Side-chain replacements in an antibody Fv against electron transfer flavoprotein regulatory factor 1

The target is electron transfer flavoprotein regulatory factor 1: MANSLRGEVLNLYKNLLYLGREYPKGADYFRSRLKAAFLKNKDVKDPEKIKQLIARGEFVIKELEALYFLRKYRAMKQRYY

The starting Fv, numbered sequentially along each chain, is: VH: QVQLQESGPGLVKPSETLSLTCTVSGFSIDDDFLHWVRQAPGKGLEWLGVIFLGGFALYNTPFTSRLTISVDTSKNQFSLKLSSVTAADTAVYYCARGFDLDPLHWGQGTLVTVSS VL: EIVLTQSPDFQSVTPKEKVTITCRASQSVSTALHWYQQKPDQSPKLLIKHASELQSGIPSRFSGSGSGTDFTLTINSLEAEDAATYYCQQEYDSYLTFGQGTKLEIK

Structure prediction before any mutation:
Amino acid sequence: MANSLRGEVLNLYKNLLYLGREYPKGADYFRSRLKAAFLKNKDVKDPEKIKQLIARGEFVIKELEALYFLRKYRAMKQRYY
Amino acid sequence: QVQLQESGPGLVKPSETLSLTCTVSGFSIDDDFLHWVRQAPGKGLEWLGVIFLGGFALYNTPFTSRLTISVDTSKNQFSLKLSSVTAADTAVYYCARGFDLDPLHWGQGTLVTVSS
Amino acid sequence: EIVLTQSPDFQSVTPKEKVTITCRASQSVSTALHWYQQKPDQSPKLLIKHASELQSGIPSRFSGSGSGTDFTLTINSLEAEDAATYYCQQEYDSYLTFGQGTKLEIK
């Protein structure tokens, strides 16, 4: 696996760790599930399969950001209205 | 308590491979970011690379052709191999651990001298 | 590569005075910026994490501030034991980088 592709995998993992801190079931739960998912795929060496896995992870990031944005918006709306 | 200790030869000949091992305790080696950093005498800190999730290694760009970082889960150790060394590779080598997004926890460091 | 530039490179200071060290990043690192102290023949010691969080066991005369590209380490009343080299380090990027270091000496 090319070094730059390994950099993308690490960036994805760190972004997911960051977002997982506010997961409804707790940060430890999220981190355990995240680690298990990455370890399940640790032996994948095909660059194209790795890119597909990265894209799936980036989609999860967007879903979490949308979920957290909606929670913040609702909390702010309650405080002001 | 988290502890990291570097070990390996203090003297390596030019053109040979520098090989170091970091023995860790207080955590599962598969759970963390495991780094190597070096510091040439009188110089600043230089990040060499990281291995995470027991198998994914990222190397600093100048070292991608010479550096290998690996892990041995059964021994709770991770290793550095730097091939084709020169005098410019003389430095104190540190291993370090990052848990989650926390800052590095450093080992004691070991001096490796590259000399004939 | 995210370059961290510290200022000054070297400073000779009088005990009890305030010392300010800056770190400028070539692009935003948010608050993923840490400060270390290193004394001769020792490994780096964490002082400030995530730009402004004082590490447990570190004297309260140390403080950090900033976000994005401009960061500051402050020693409010310098002690003799604070003579050391200080490094900033970012972990925002997958590739970690350090500042070039700031050496403090006591007059």

All structures here are computed, so every effect on binding is a prediction rather than a measurement.

The first variant carries H:A57→P (H: and L: mark the binder's heavy and light chains; target residues have no prefix). The replacement is predicted to be beneficial. Alanine at this CDR-H2 position meets R6 through a backbone hydrogen bond. Proline keeps that bond and also rests its ring against the arginine. The added contact, perhaps helped by a stiffer loop, may explain the gain. This variant becomes the current lead.

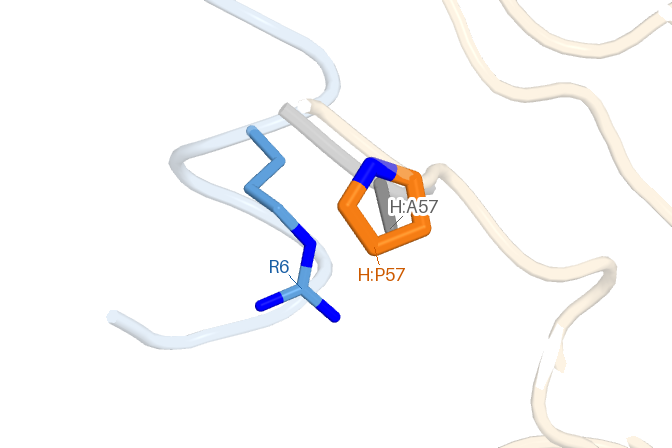
H:A57→P beside R6, with the old side chain in gray, the new one in orange and the target in blue. These views use one predicted model apiece and draw its polar contacts as dashes; the text follows the consensus of the predictions, so the two can differ.

Combining H:F52→R, H:D100→Y and L:L96→Q is predicted to be strongly deleterious. In the current lead, H:F52 lies against L10 and Y13, whereas H:D100 only grazes L17 and R31, and L:L96 grazes K14. The variant cannot be placed reliably on the target, so its new contacts are unknown. A charge on the nonpolar patch around L10 is a plausible cause, but the three effects cannot be separated.

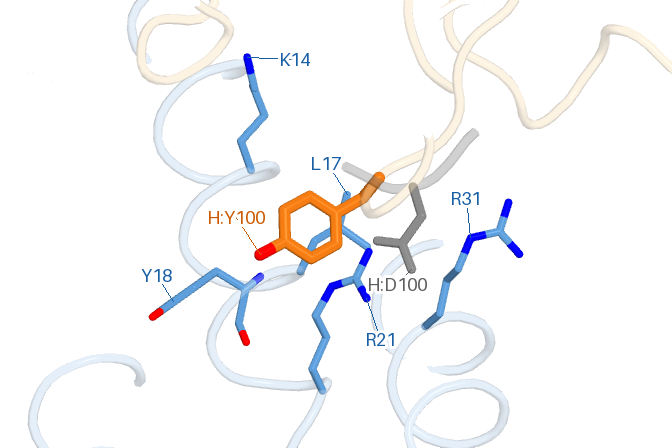
H:D100→Y near K14, L17, Y18, R21 and R31, with the variant laid onto the earlier design's pose.

The next variant pairs H:F52→R with L:E91→D, and the predicted effect is again strongly deleterious. L:E91, in CDR-L3, has a backbone hydrogen bond to K14, and aspartate offers the same charge on a shorter arm. No dependable binding mode emerges. Because this variant and the previous one share H:F52→R, suspicion falls on trading that aromatic ring for a charged group.

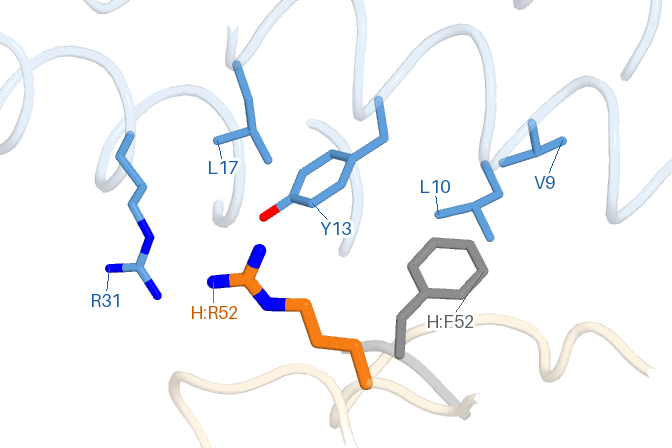
H:F52→R near V9, L10 and Y13, with the variant laid onto the earlier design's pose.

On its own, L:Y95→N is predicted to be deleterious. The CDR-L3 tyrosine only brushes N3 and S4, and the smaller asparagine makes no lasting contact. Its neighbors change too: L:D93 loses its backbone hydrogen bond to K14, and L:S94 leaves G7 while gaining hydrogen bonds to N11. The ring may therefore matter mostly for positioning the loop, and it stays.

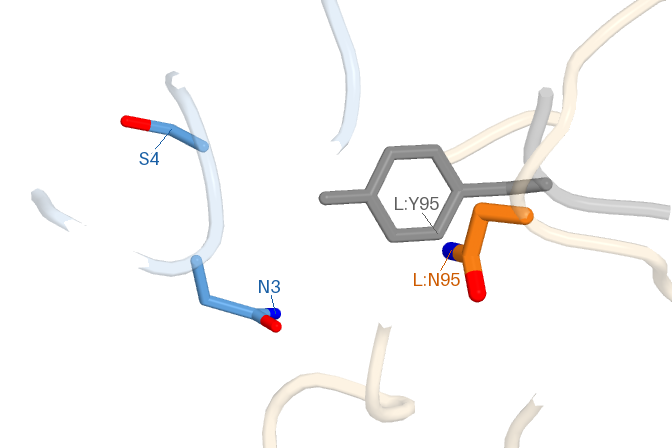
L:Y95→N beside N3 and S4.

For H:L53→W, the prediction is strongly deleterious. This CDR-H2 leucine fits among Y13, F38 and K35, where aromatic rings and the lysine's hydrocarbon stem suit a nonpolar partner. With tryptophan, the Fv has no well-defined position on the target. Since both residues are hydrophobic, the size or shape of the indole is the likely problem.

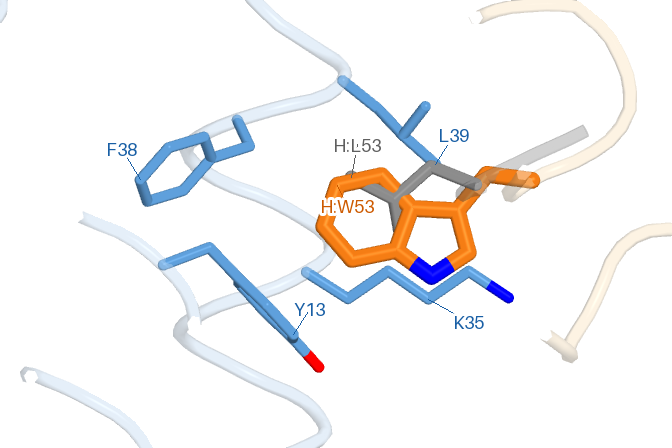
H:L53→W among Y13, K35, F38 and L39.

Together, H:L58→Y and L:D93→N are predicted to be beneficial. The CDR-H2 tyrosine keeps leucine's contacts with N3, R6 and G7 and extends to L10. Glycine leaves an open spot on a helix, which a flat ring may cover well. L:N93 gives up the backbone hydrogen bond to K14 and only skims N11 and K14.

Elsewhere, L:E91 gains a salt bridge to K14, H:F52 reaches V9, and H:L101 exchanges L17 for L10, while H:P57 loses its hydrogen bond and close contact with R6. Neither replacement can be credited alone, and both enter the current lead.

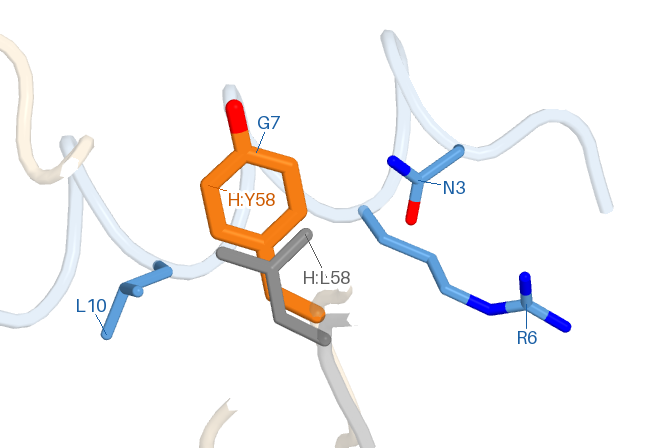
H:L58→Y beside N3, R6, G7 and L10.

A variant with H:L53→Y, H:P57→Y and L:N93→L is predicted to be strongly deleterious. Locally, each change looks attractive. H:Y53 adds a hydrogen bond to Y13 and reaches L39, H:Y57 lies against R6 and hydrogen-bonds to it, and L:L93 restores the backbone bond to K14. H:D100 also gains a salt bridge to R31. However, H:F33 loses L10 and L17, and H:F52 trades V9 for F38. The larger rings may disturb the fit of the hydrophobic center, at a cost that new polar bonds do not repay.

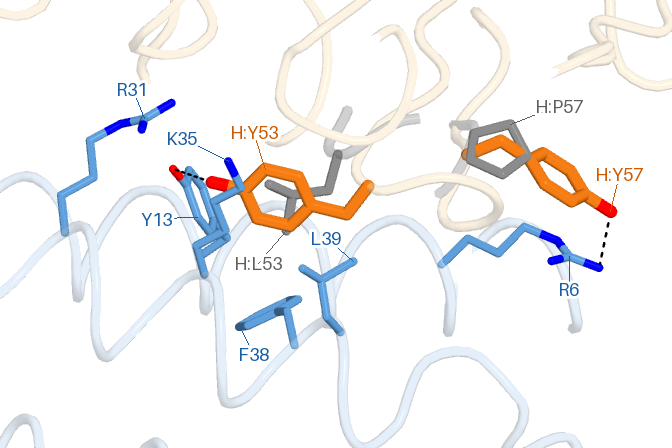
H:L53→Y and H:P57→Y with R6, Y13, K35, F38 and L39.

When H:D32→Y accompanies H:Y58→D, the predicted result is strongly deleterious. The first replacement removes a CDR-H1 carboxylate that pairs with R31. The second puts a short, charged side chain where a ring covered the helix from N3 to L10. Either loss could matter, and the modeled complex is too uncertain to show new contacts.

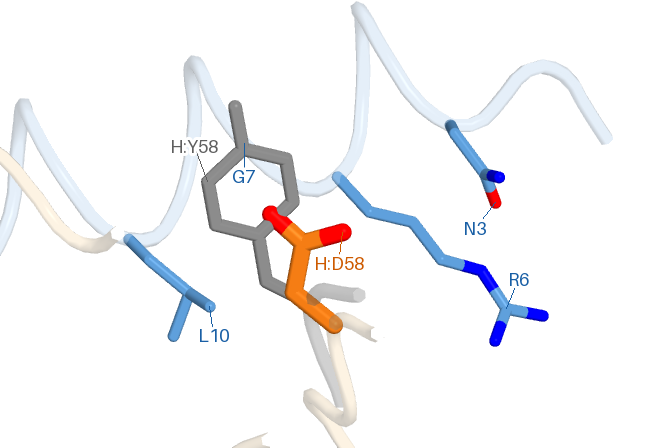
H:Y58→D beside N3, R6, G7 and L10.

In CDR-L2, L:S52→T is predicted to be neutral. Neither serine nor threonine makes a persistent contact with the target, so the extra methyl group appears to have nothing to act on. The current lead keeps serine.

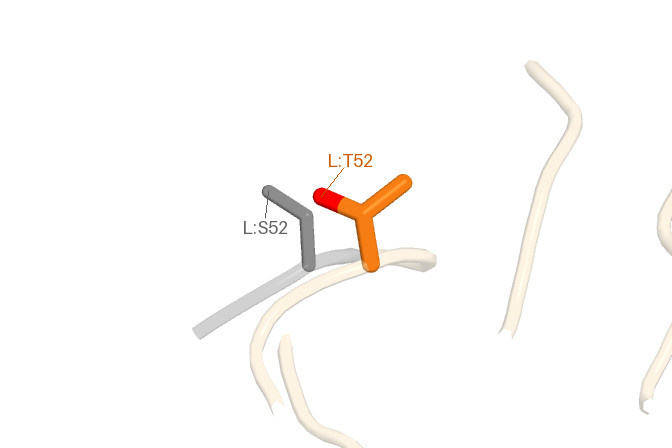
L:S52→T, with no target residue close enough to be drawn.

The combination of H:D31→N, H:Y58→L and L:N93→D is predicted to be deleterious. In CDR-H1, asparagine still lies against K35, but a hydrogen bond replaces the salt bridge, and the backbone bond to R31 disappears. The other two replacements restore starting residues, and the Fv shifts on the target. The earlier bonds from H:P57 to R6 and from L:D93 to K14 return, while H:L58 falls short of L10, H:F52 leaves V9, and L:E91 loses its salt bridge. Undoing a favorable pair could suffice to explain the result, so the cost of H:D31→N remains uncertain.

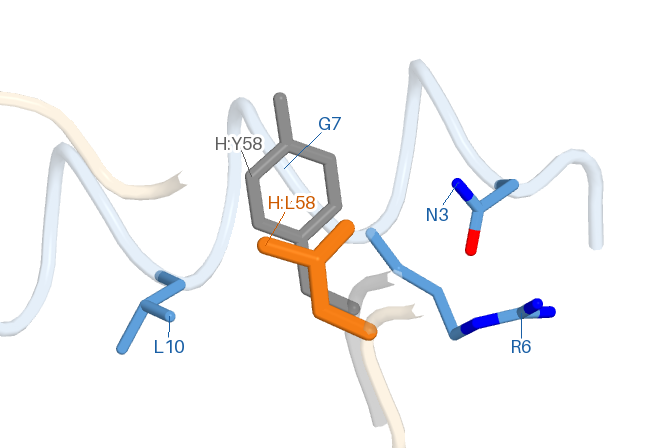
H:Y58→L beside N3, R6, G7 and L10.

Making H:F99→N along with L:H50→K has a neutral predicted effect. The CDR-H3 phenylalanine leans on R31, whereas asparagine only grazes L17. Neither L:H50 nor L:K50 engages the target. The ring's contact with R31 seems dispensable, and neither replacement is carried forward.

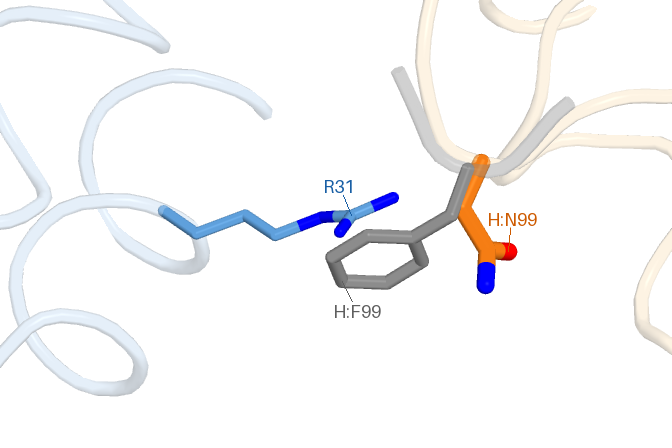
H:F99→N beside R31.

Next come H:F52→S, H:Y58→W and H:D102→G, which are jointly predicted to be strongly deleterious. Serine is too small and polar to mimic a phenyl ring against V9, L10 and Y13. Tryptophan needs more room along the helix than tyrosine. H:D102 has no regular target contact, but glycine there could loosen CDR-H3. These remain possibilities, because the variant yields no trustworthy arrangement with the target.

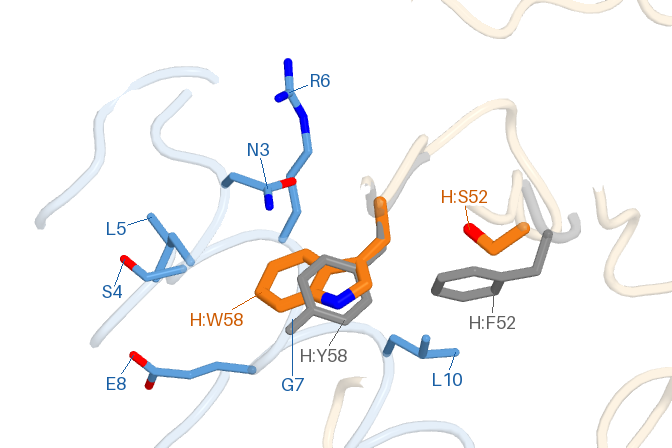
H:Y58→W and H:F52→S near N3, R6, G7 and L10, with the variant laid onto the earlier design's pose.

With H:Y58→I, L:E91→D and L:N93→Q, the prediction is strongly deleterious. Isoleucine retains R6 and L10 but no longer covers N3 and G7. L:D91 keeps the backbone hydrogen bond to K14 but loses the salt bridge, presumably for lack of reach, and H:L101 loses L10. Backbone bonds gained from L:Q93 to K14 and from H:P57 to R6 apparently do not compensate. Preserving a residue's charge need not preserve its ion pair.

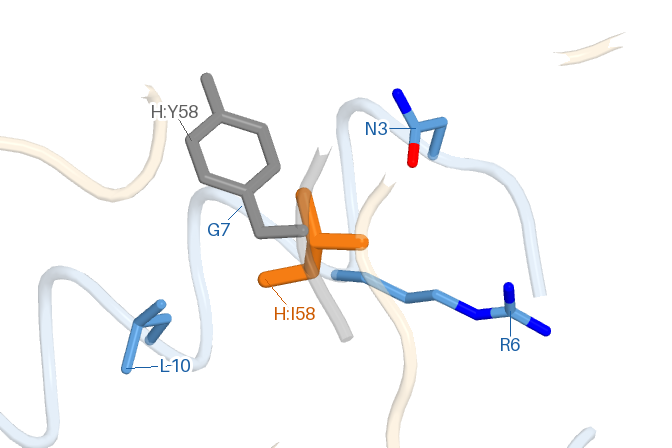
H:Y58→I beside N3, R6, G7 and L10.

The single replacement L:S94→G is predicted to be neutral. Serine sits against L10 and N11 and hydrogen-bonds to N11. Glycine makes only glancing contact there, and L:E91 loses its backbone bond to K14. The contacts do not explain why these losses are tolerated. Serine stays in the current lead.

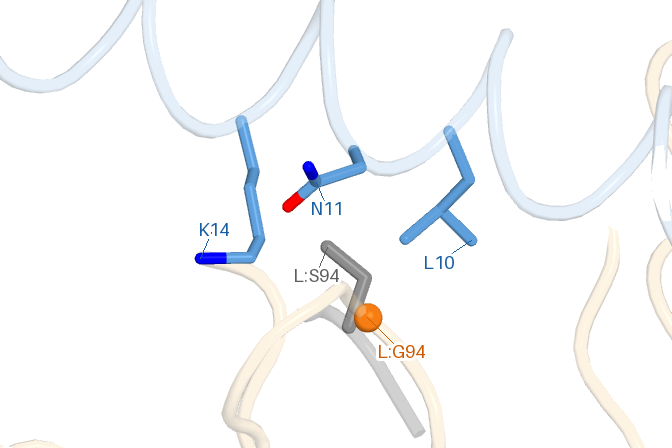
L:S94→G beside L10, N11 and K14.

H:F99→Q is likewise predicted to be neutral and is not retained. Glutamine gives up the ring's contact with R31 and finds no stable substitute. This agrees with the earlier asparagine variant and suggests that the position does not need an aromatic residue.

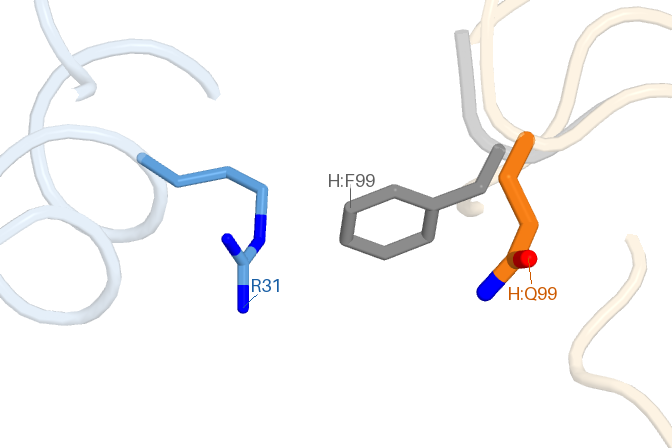
H:F99→Q beside R31.

Introducing H:G98→Q, H:D100→Q and L:H50→M is predicted to be beneficial. None of the three outgoing residues holds a steady contact in the current lead. Now H:Q98 hydrogen-bonds to K14 and H:Q100 lies along R31, while L:M50 stays off the target. Glutamine plausibly suits these basic residues because it offers both reach and an amide oxygen that accepts hydrogen bonds.

Nearby, H:F33 gains K14, and H:L101 moves from L10 to L17 and Y18. H:F99 releases R31, and L:E91 loses its backbone bond to K14 but keeps the salt bridge. A better-seated CDR-H3 is a reasonable explanation, although no replacement is tested alone. All three enter the current lead.

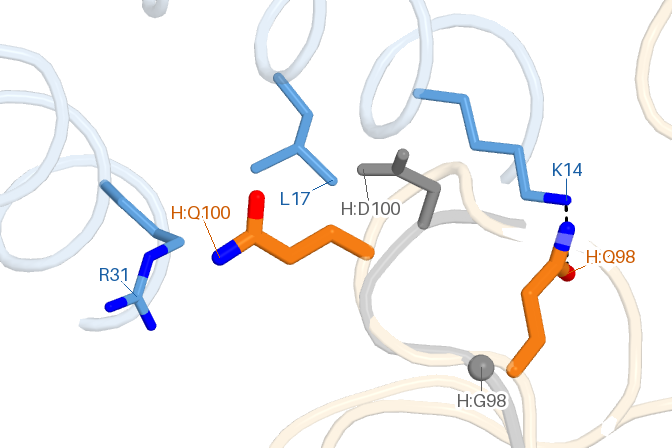
H:D100→Q and H:G98→Q with K14, L17 and R31.

The set H:L53→Q, H:Y58→D and H:L101→S is predicted to be strongly deleterious. In the current lead, H:L53 meets Y13, K35 and F38, H:Y58 covers the helix around G7, and H:L101 meets K14, L17 and Y18. The variant has no credible modeled placement, probably because nonpolar surface is removed from all these sites at once.

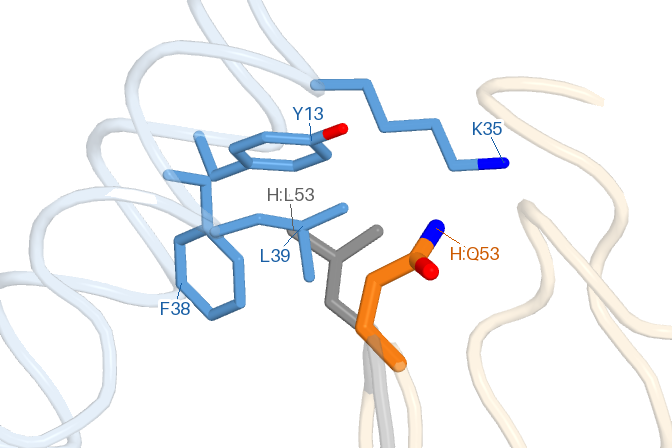
H:L53→Q among Y13, K35, F38 and L39.

The best design overall carries H:A57→P, H:L58→Y, H:G98→Q, H:D100→Q, L:H50→M and L:D93→N. Its interface is modeled with confidence, and it is predicted to be a large improvement on the start. Its sequence is: VH: QVQLQESGPGLVKPSETLSLTCTVSGFSIDDDFLHWVRQAPGKGLEWLGVIFLGGFPYYNTPFTSRLTISVDTSKNQFSLKLSSVTAADTAVYYCARQFQLDPLHWGQGTLVTVSS VL: EIVLTQSPDFQSVTPKEKVTITCRASQSVSTALHWYQQKPDQSPKLLIKMASELQSGIPSRFSGSGSGTDFTLTINSLEAEDAATYYCQQEYNSYLTFGQGTKLEIK

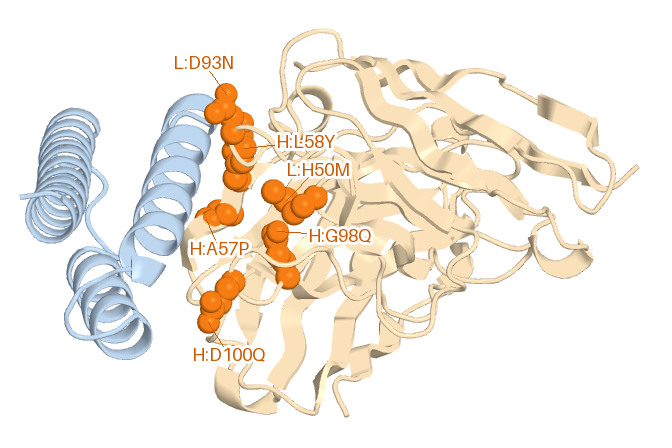
The final complex, with the target in pale blue, the binder in pale orange and side chains that differ from the start as orange spheres.

Against this target, the predictions favor a closely fitted hydrophobic center. The rings of H:F33 and H:F52 cover the helical face bearing V9, L10, Y13 and L17, with H:F56 extending to F38 and K42. Leucine suits H:53, between Y13, K35 and F38, and H:L101 covers L17 and Y18. At the other end, the favored designs have proline at H:57 and tyrosine at H:58, lying over G7. Around this center they offer polar partners to basic residues: H:D31 for K35, L:E91 and H:Q98 for K14, and H:Q100 for R31. Several of these preferences rest on combined replacements or on contacts alone.

H:99, L:52 and L:94 tolerate the replacements tried. The predictions argue against tryptophan at H:53 and asparagine at L:95 and, less directly, against charged or small polar residues at the central hydrophobic positions and a shorter acid at L:91. They also disfavor gaining hydrogen bonds at the expense of the central packing.